The binder covered a mostly loop-built surface of a glyoxalase/bleomycin resistance protein/dioxygenase from Leptospiraceae. Small nonpolar residues formed the middle of this patch, with a lysine at one side and a glutamate at the other.

Target sequence: MVIIETLSHINIPAKNLQKAVEFYTQFLDFEVVEESANFAVVSFDNLQLRLDTTLEPYAKVPVLSFLLDVDDFTEALQEVEQNEVAIAKGPFEVEGGESVHVVDPNGNLVELYYRED

Starting minibinder, 85 residues: PTNEERVRLFDSFLRDVQAGSEAVDAVYFQDTKDAVADVADSDPALGRELLAKAQAVFAELEQSDEFYYYVQSIVKIIEKRLAAQ

Predicted starting complex, target first:
């Protein structure tokens, strides 16, 4: 058995580093905690994303799913539209709520999940 | 890339969408979206030609189709960039 202390970070492919930082900090609720020429680290709560210019995108399935803190899923869809964020799939019903798959500026699929209860 | 190359990428993308090709993914989509946006910005007449093609493909798609939202997004970005002219 290997014992894990904590989740360190998730590596996110980010060929265009500047656009990735803008997406996660302006469209989503992350803040920058480290920046470099070849990577940046953005953080929300205990989750760190390491945006890295050298990785291949998650282009077939979303690896990340963010539970939204909204009262009405239409508010999230309005933000998606206002920020020109592309929808890859949805909105669609899931158990207990709704989901949408969006595309970040580097072609990574990201799930935005709304739970009704 | 030239507008001729951008149009070739767009044509290939729509063809692969219509074929249900496994080559279609979010990177291919995003590259195509960026390419058509650049065409609409630099050559609005050509952008209108791409819009007509995208609309024709979109008219044959239903919301349940796997690539419906990709084509919808391409239509919307071309429309937005042409309207900004």
């Amino acid at each position: 058995m290997v014992i894990i202390e904590t989740l360190s970070h998730i590596n996110i492919p980010a060929k265009n580093l500047q656009k990735a930082v803008e997406f996660y900090t302006q469209f989503l609720d992350f803040e920058v905690v480290e920046e470099s020429a070849n990577f940046a680290v953005v953080s929300f709560d205990n989750l760190q994303l390491r945006l890295d210019t050298t990785l291949e995108p998650y282009a077939k399935v979303p690896v990340l799913s963010f539970l939204l803190d909204v009262d009405d899923f239409t508010e999230a869809l309005q933000e998606v539209e206002q920020n020109e964020v592309a929808i890859a799939k949805g909105p669609f019903e899931v158990e207990g709520g709704e989901s949408v798959h969006v595309v970040d500026p580097n072609g990574n699929l990201v799930e935005l999940y709304y739970r009704e209860d | 890339p030239t507008n001729e190359e951008r149009v070739r990428l767009f044509d290939s993308f729509l063809r692969d969408v219509q074929a249900g090709s496994e080559a279609v993914d979010a990177v291919y989509f995003q590259d195509t979206k960026d390419a058509v946006a650049d065409v609409a910005d630099s050559d609005p007449a050509l952008g209108r030609e791409l819009l007509a093609k995208a609309q024709a493909v979109f008219a044959e798609l239903e919301q349940s189709d796997e690539f419906y939202y990709y084509v919808q997004s391409i239509v919307k970005i071309i429309e937005k960039r042409l309207a900004a002219q």

The binder's helix 2 and the loop before it lay against target Pro57, Ala59, Lys60, Ala86, Val103, Gly107 and Leu109. Helix 4 followed the target loop from Glu84 to Gly90. Structures and outcomes were all computed: a prediction, not an assay, decided each ranking. Every swap was made in the binder and judged against the current lead, initially the starting design.

## Round 1: positions 22, 66 and 73

Glu22→Leu, Glu66→Ser and Ser73→Glu together ranked far worse. Glu22 had hydrogen-bonded through its backbone to target Lys60, Ser73 had grazed target Ala86 and Ile87, and Glu66 had no lasting contact. The variant could not be placed reliably. Losing negative charge near the lysine, or adding it beside nonpolar residues, may have hurt.

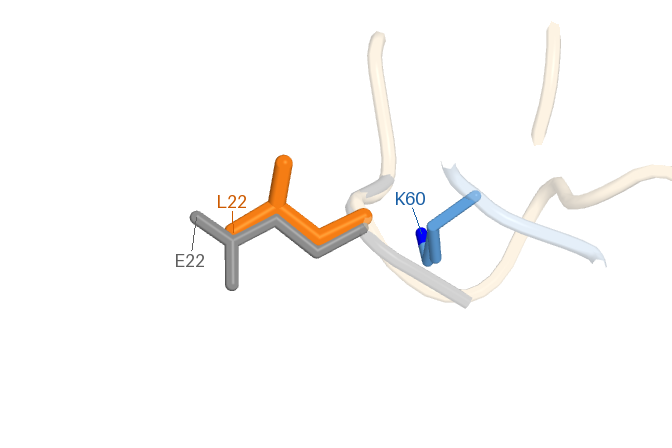
Glu22→Leu overlaid on the earlier design's pose near target Lys60, with the old side chain gray, the new one orange and the target blue. The close-ups each come from a single predicted structure, whose polar contacts are dashed; a bond that most other predictions lack is treated as absent in the text.

## Round 2: position 33

Lys33→Glu left the ranking about level and was not kept. Lysine had hydrogen-bonded to the backbone of target Glu84 and rested on target Ala86, whereas glutamate only brushed that alanine. The lysine's contacts apparently contributed little.

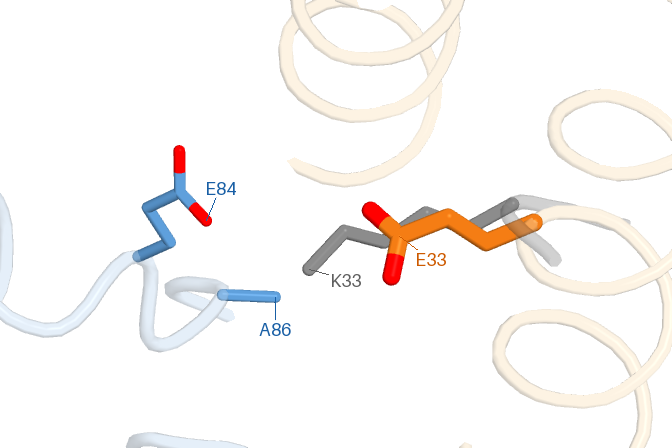
Lys33→Glu beside target Glu84 and Ala86.

## Round 3: position 26

With Ala26→Asn, the design ranked far worse. Alanine had nestled among target Ala59, Val103, Gly107 and Leu109, sharing a backbone-to-backbone hydrogen bond with Ala59. No dependable pose emerged, but a larger, polar amide probably suited this tight, greasy spot poorly.

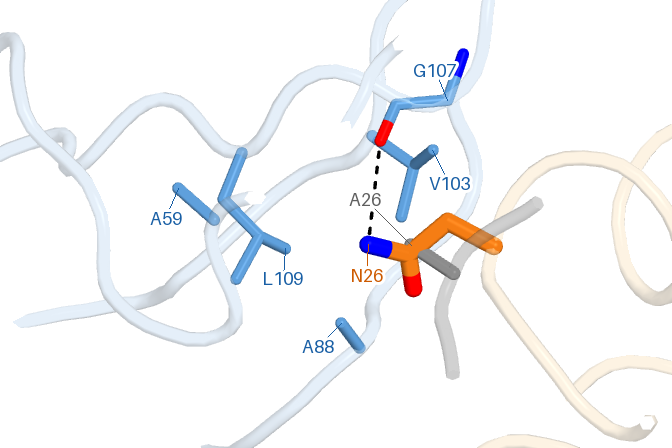
Ala26→Asn among target Ala59, Val103, Gly107 and Leu109.

## Round 4: position 27

Val27→Leu ranked worse. Valine had leaned on target Pro57 and Gly107, and leucine's placement was uncertain. Since both are hydrophobic, the likely problem was leucine's extra reach.

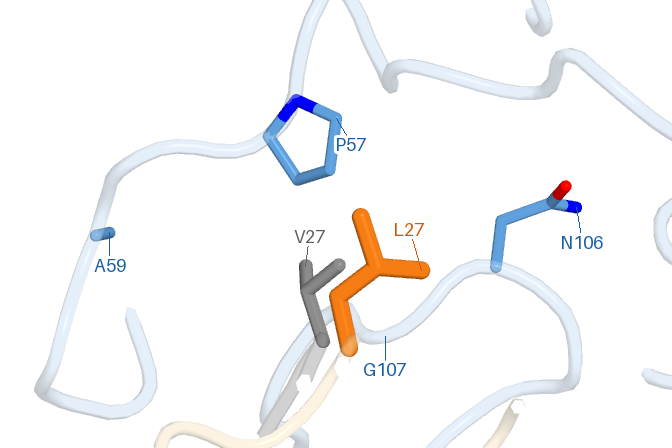
Val27→Leu near target Pro57 and Gly107.

## Round 5: positions 24, 25 and 33

Combining Val24→Ala, Asp25→Asn and Lys33→Leu gave a worse ranking. Val24's backbone had bonded to target Lys60, and Asp25 had lain against target Ala59 and Lys60. The new contacts were unclear. Because Lys33 had already been replaced without much effect, the loop swaps were more suspect, though none was isolated.

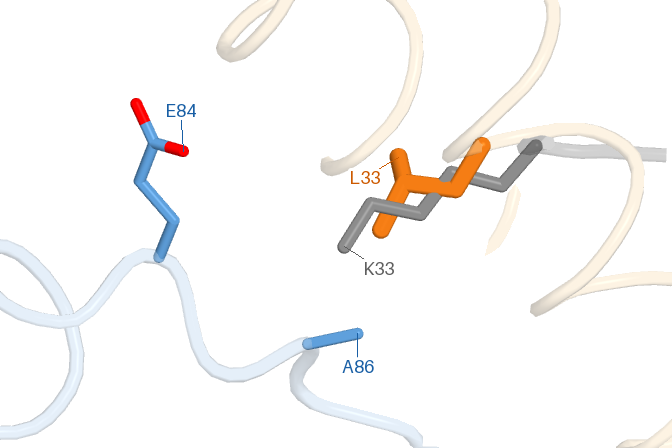
Lys33→Leu beside target Glu84 and Ala86.

## Round 6: positions 25, 26 and 81

The variant carrying Asp25→Ala, Ala26→Leu and Arg81→Glu ranked far worse, with no trustworthy pose. Leucine may have overfilled alanine's niche. The other swaps removed an acid near target Lys60 and added one where Arg81 had skimmed target Glu84, so charge could also have mattered.

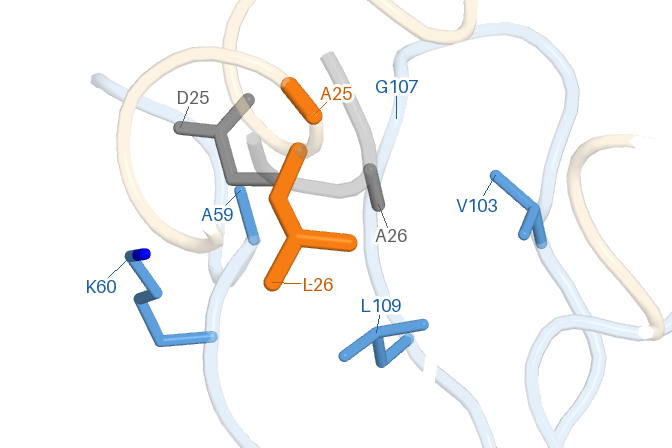
Ala26→Leu and Asp25→Ala overlaid on the earlier pose, with target Ala59, Lys60, Val103 and Leu109.

## Round 7: position 24

On its own, Val24→Arg ranked far worse. Valine's hydrogen bond to target Lys60 had used its backbone, which arginine also has, so the contacts did not explain the drop. Repulsion from the lysine or a reshaped loop was possible, but the pose was too uncertain to tell.

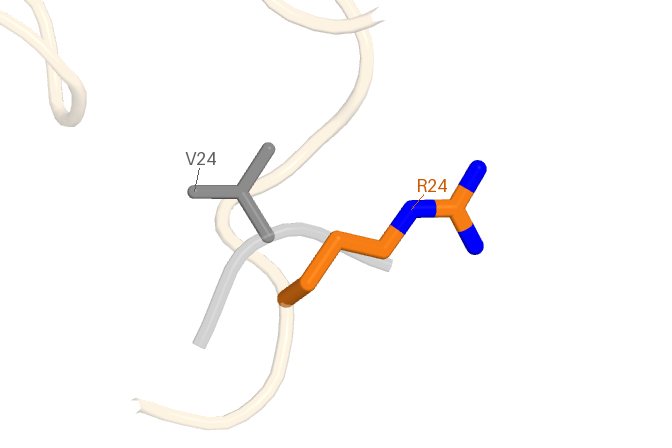
Val24→Arg, with no target residue near enough to draw.

## Round 8: positions 22, 69 and 70

Glu22→Lys, Tyr69→Gln and Tyr70→Phe ranked worse as a set. Tyr69 had covered target Ile87 through Gly90, and Tyr70 had touched target Ala88. With no settled pose, both the lost ring at 69 and the positive charge near target Lys60 remained plausible causes.

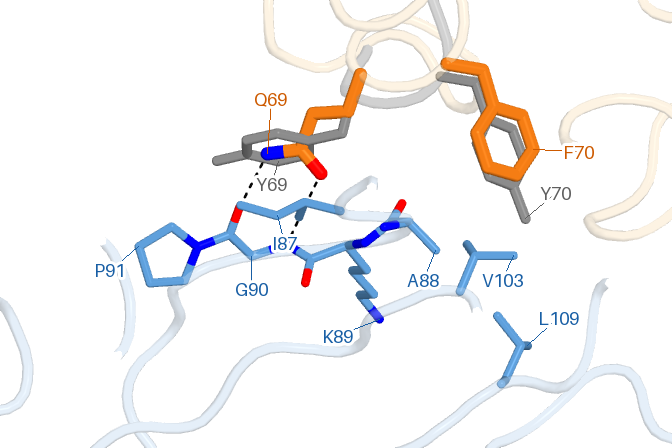
Tyr69→Gln and Tyr70→Phe along target Ile87 to Pro91.

## Round 9: positions 26, 66 and 69

After Ala26→Asp, Glu66→Met and Tyr69→Phe, the ranking was far worse and the binder's position unresolved. Aspartate was the likeliest culprit, since burying a charge against target Val103 and Leu109 would be costly, although this round could not separate the swaps.

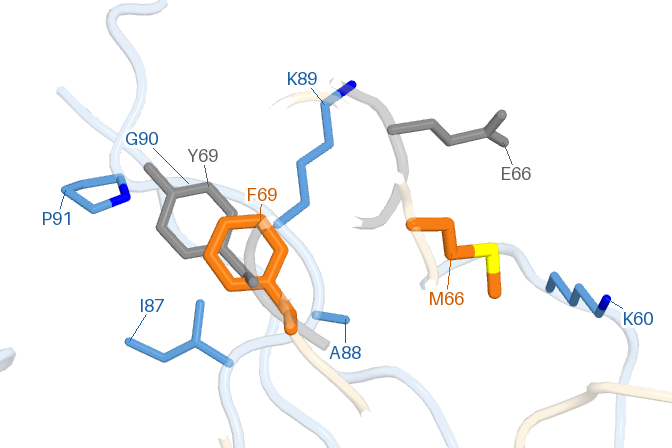
Tyr69→Phe and Glu66→Met, with target Lys60 and Ile87 to Pro91.

## Round 10: positions 25, 26 and 69

Asp25→Val, Ala26→Thr and Tyr69→Thr also ranked far worse. All the new side chains branch close to the backbone, which at 25 and 26 might have crowded target Ala59. Threonine also offered less surface than Tyr69 had. No reliable pose was available to check either idea.

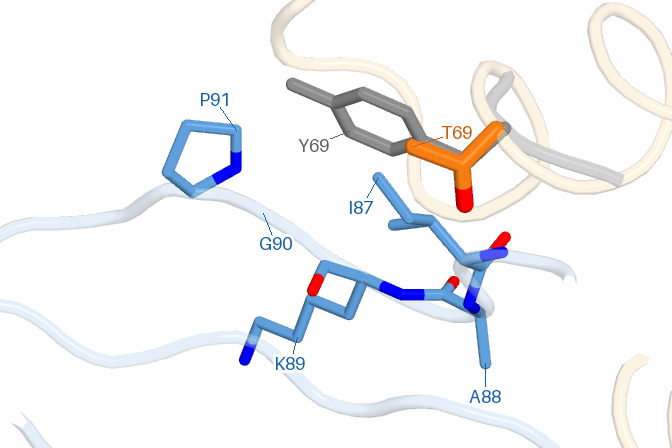
Tyr69→Thr overlaid on the earlier pose, along target Ile87 to Pro91.

## Round 11: positions 26, 29 and 80

Ala26→Leu came with Phe29→Gln and Lys80→Ser, and the design ranked far worse. Phe29 had pressed against target Ala86 and Val103, while Lys80 had formed a salt bridge with target Glu84. The new arrangement was uncertain, but these swaps presumably sacrificed both interactions while crowding position 26.

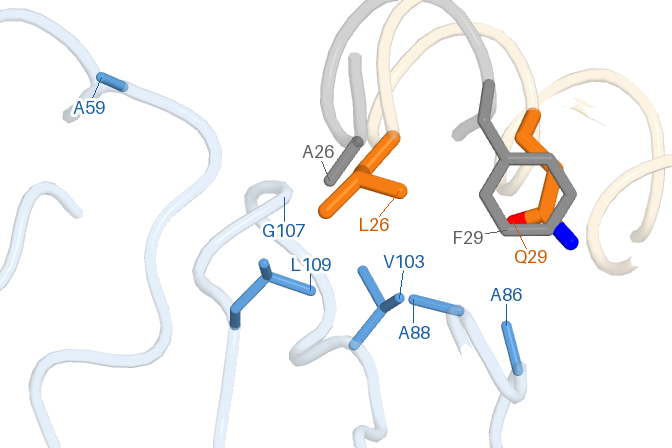
Ala26→Leu and Phe29→Gln facing target Ala59, Ala86, Val103 and Leu109.

## Round 12: position 27

Swapping Val27→Trp produced a far worse ranking and no credible pose. Tryptophan is much bulkier than leucine and fared worse still, suggesting little room beside target Pro57 and Gly107.

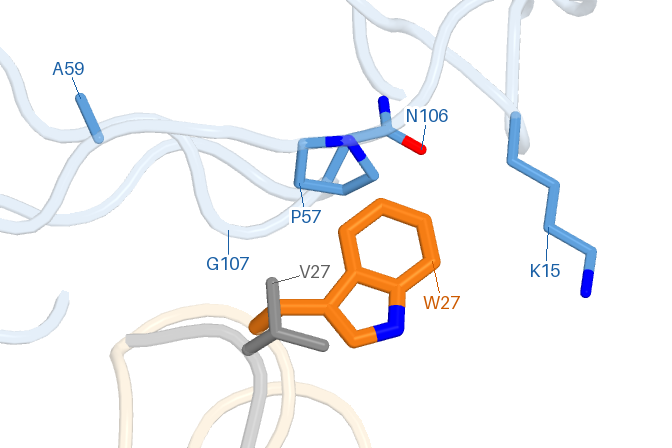
Val27→Trp near target Pro57, Asn106 and Gly107.

## Round 13: positions 63, 69 and 80

Gln63→Lys, Tyr69→Leu and Lys80→Arg ranked better, and this variant became the current lead. Arg80 kept the salt bridge to target Glu84 and added hydrogen bonds to the backbone of target Glu81 and Gln82. Leu69 still met target Ile87, Ala88 and Lys89 but lost Gly90, while position 63 had no persistent contact either way. Arginine's broad, hydrogen-bonding tip offered the simplest explanation, though it was not tested alone.

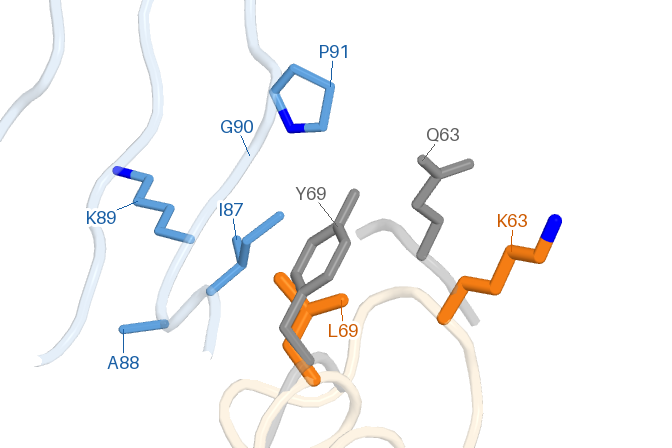
Tyr69→Leu and Gln63→Lys, with target Ile87 to Pro91.

## Round 14: positions 33, 58 and 69

With Lys33→Tyr, Phe58→Tyr and Leu69→Tyr, the design ranked better than the current lead and replaced it. Tyr33 preserved the hydrogen bond to the backbone of target Glu84 and lay against that residue as well as target Ala86. The restored Tyr69 met target Lys89 and Gly90, and position 58 stayed out of regular contact.

Elsewhere, binder Ala26 gained contact with target Val103, and binder Phe29 with target Ile87 and Ala88. Binder Gln30 left target Pro105, and binder Arg80 lost its bonds to the target backbone. Closer seating of helix 2 may have outweighed those losses, but no single swap could be credited.

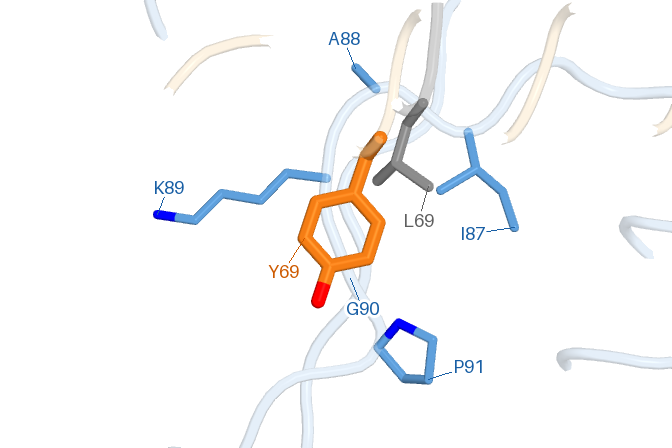
Leu69→Tyr along target Ile87 to Pro91.

## Round 15: position 69

Tyr69→Phe ranked about the same, so tyrosine stayed. Either ring rested on target Lys89 and Gly90, implying that the hydroxyl added little.

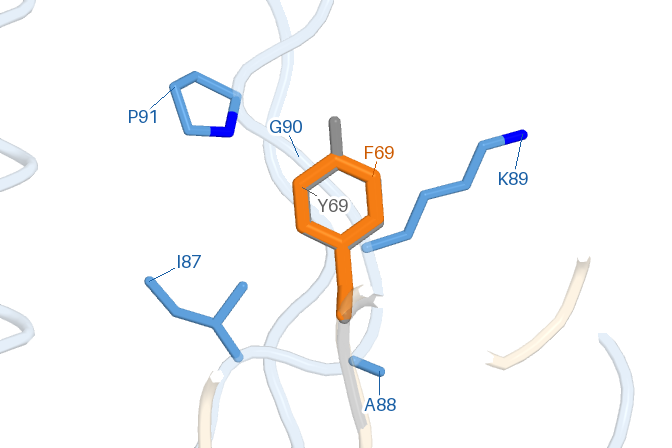
Tyr69→Phe along target Ile87 to Pro91.

## Round 16: position 27

Val27→Ala ranked better and was carried forward. Alanine still touched target Pro57 but no longer reached target Gly107. Alongside the leucine and tryptophan results, this suggested that a small side chain let helix 2 settle more comfortably, even at the cost of a contact.

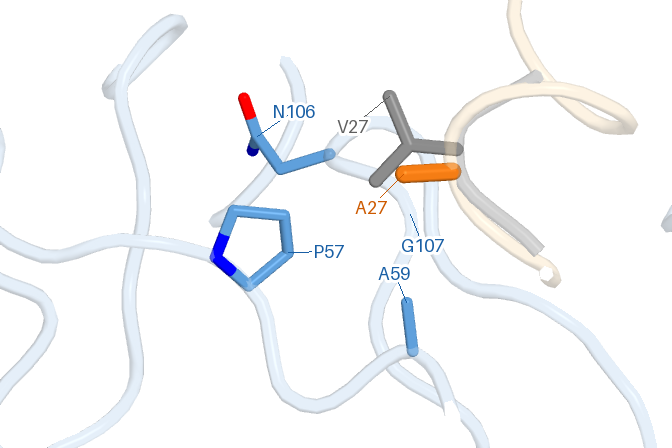
Val27→Ala near target Pro57 and Gly107.

## Round 17: positions 22, 25 and 80

Glu22→Lys, Asp25→Leu and Arg80→Lys ranked far worse than the current lead and were dropped. Lys22 kept the backbone bond to target Lys60. Lys80 kept the salt bridge to target Glu84, with its hydrogen bond shifting from the backbone of target Gln82 to Glu81. Leu25, however, lost target Ala59, and the unchanged binder Ala26 lost its hydrogen bond to Ala59 and its packing against Ala59 and Val103. Removing the acids near target Lys60 may have unseated the start of helix 2.

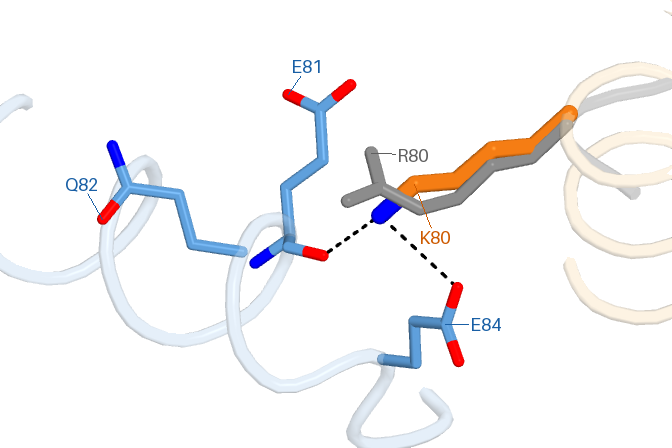
Arg80→Lys beside target Glu81, Gln82 and Glu84.

## The overall best and what the predictions favored

The best design came from round 16 and ranked far better than the start, with a confidently predicted interface. It carried Val27→Ala, Lys33→Tyr, Phe58→Tyr, Gln63→Lys and Lys80→Arg.

Final sequence: PTNEERVRLFDSFLRDVQAGSEAVDAAYFQDTYDAVADVADSDPALGRELLAKAQAVYAELEKSDEFYYYVQSIVKIIERRLAAQ

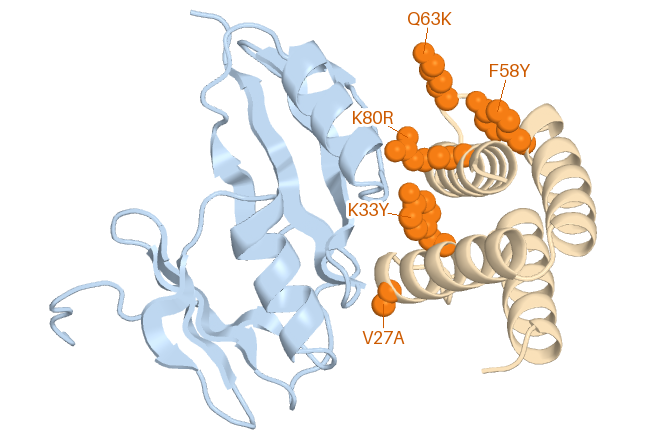
The final complex, with the target pale blue, the binder pale orange and side chains that differ from the start as orange spheres.

The predictions most clearly favored small residues at the start of binder helix 2: alanine at 26, against target Ala59, Val103 and Leu109, and alanine at 27, against target Pro57. Further along, the best design used aromatics, with Phe29 on target Ala86, Ile87 and Val103, and Tyr33 bonded to the backbone of target Glu84.

On helix 4, binder Arg80 and Arg81 paired with target Glu84, Ser73 bonded to the backbone of target Ile87, and either tyrosine or phenylalanine served at 69.

The things to avoid were extra bulk at binder positions 26 and 27, polar side chains at 26, and arginine at 24. Combined swaps also argued, less directly, for keeping binder Glu22 and Asp25 acidic near target Lys60.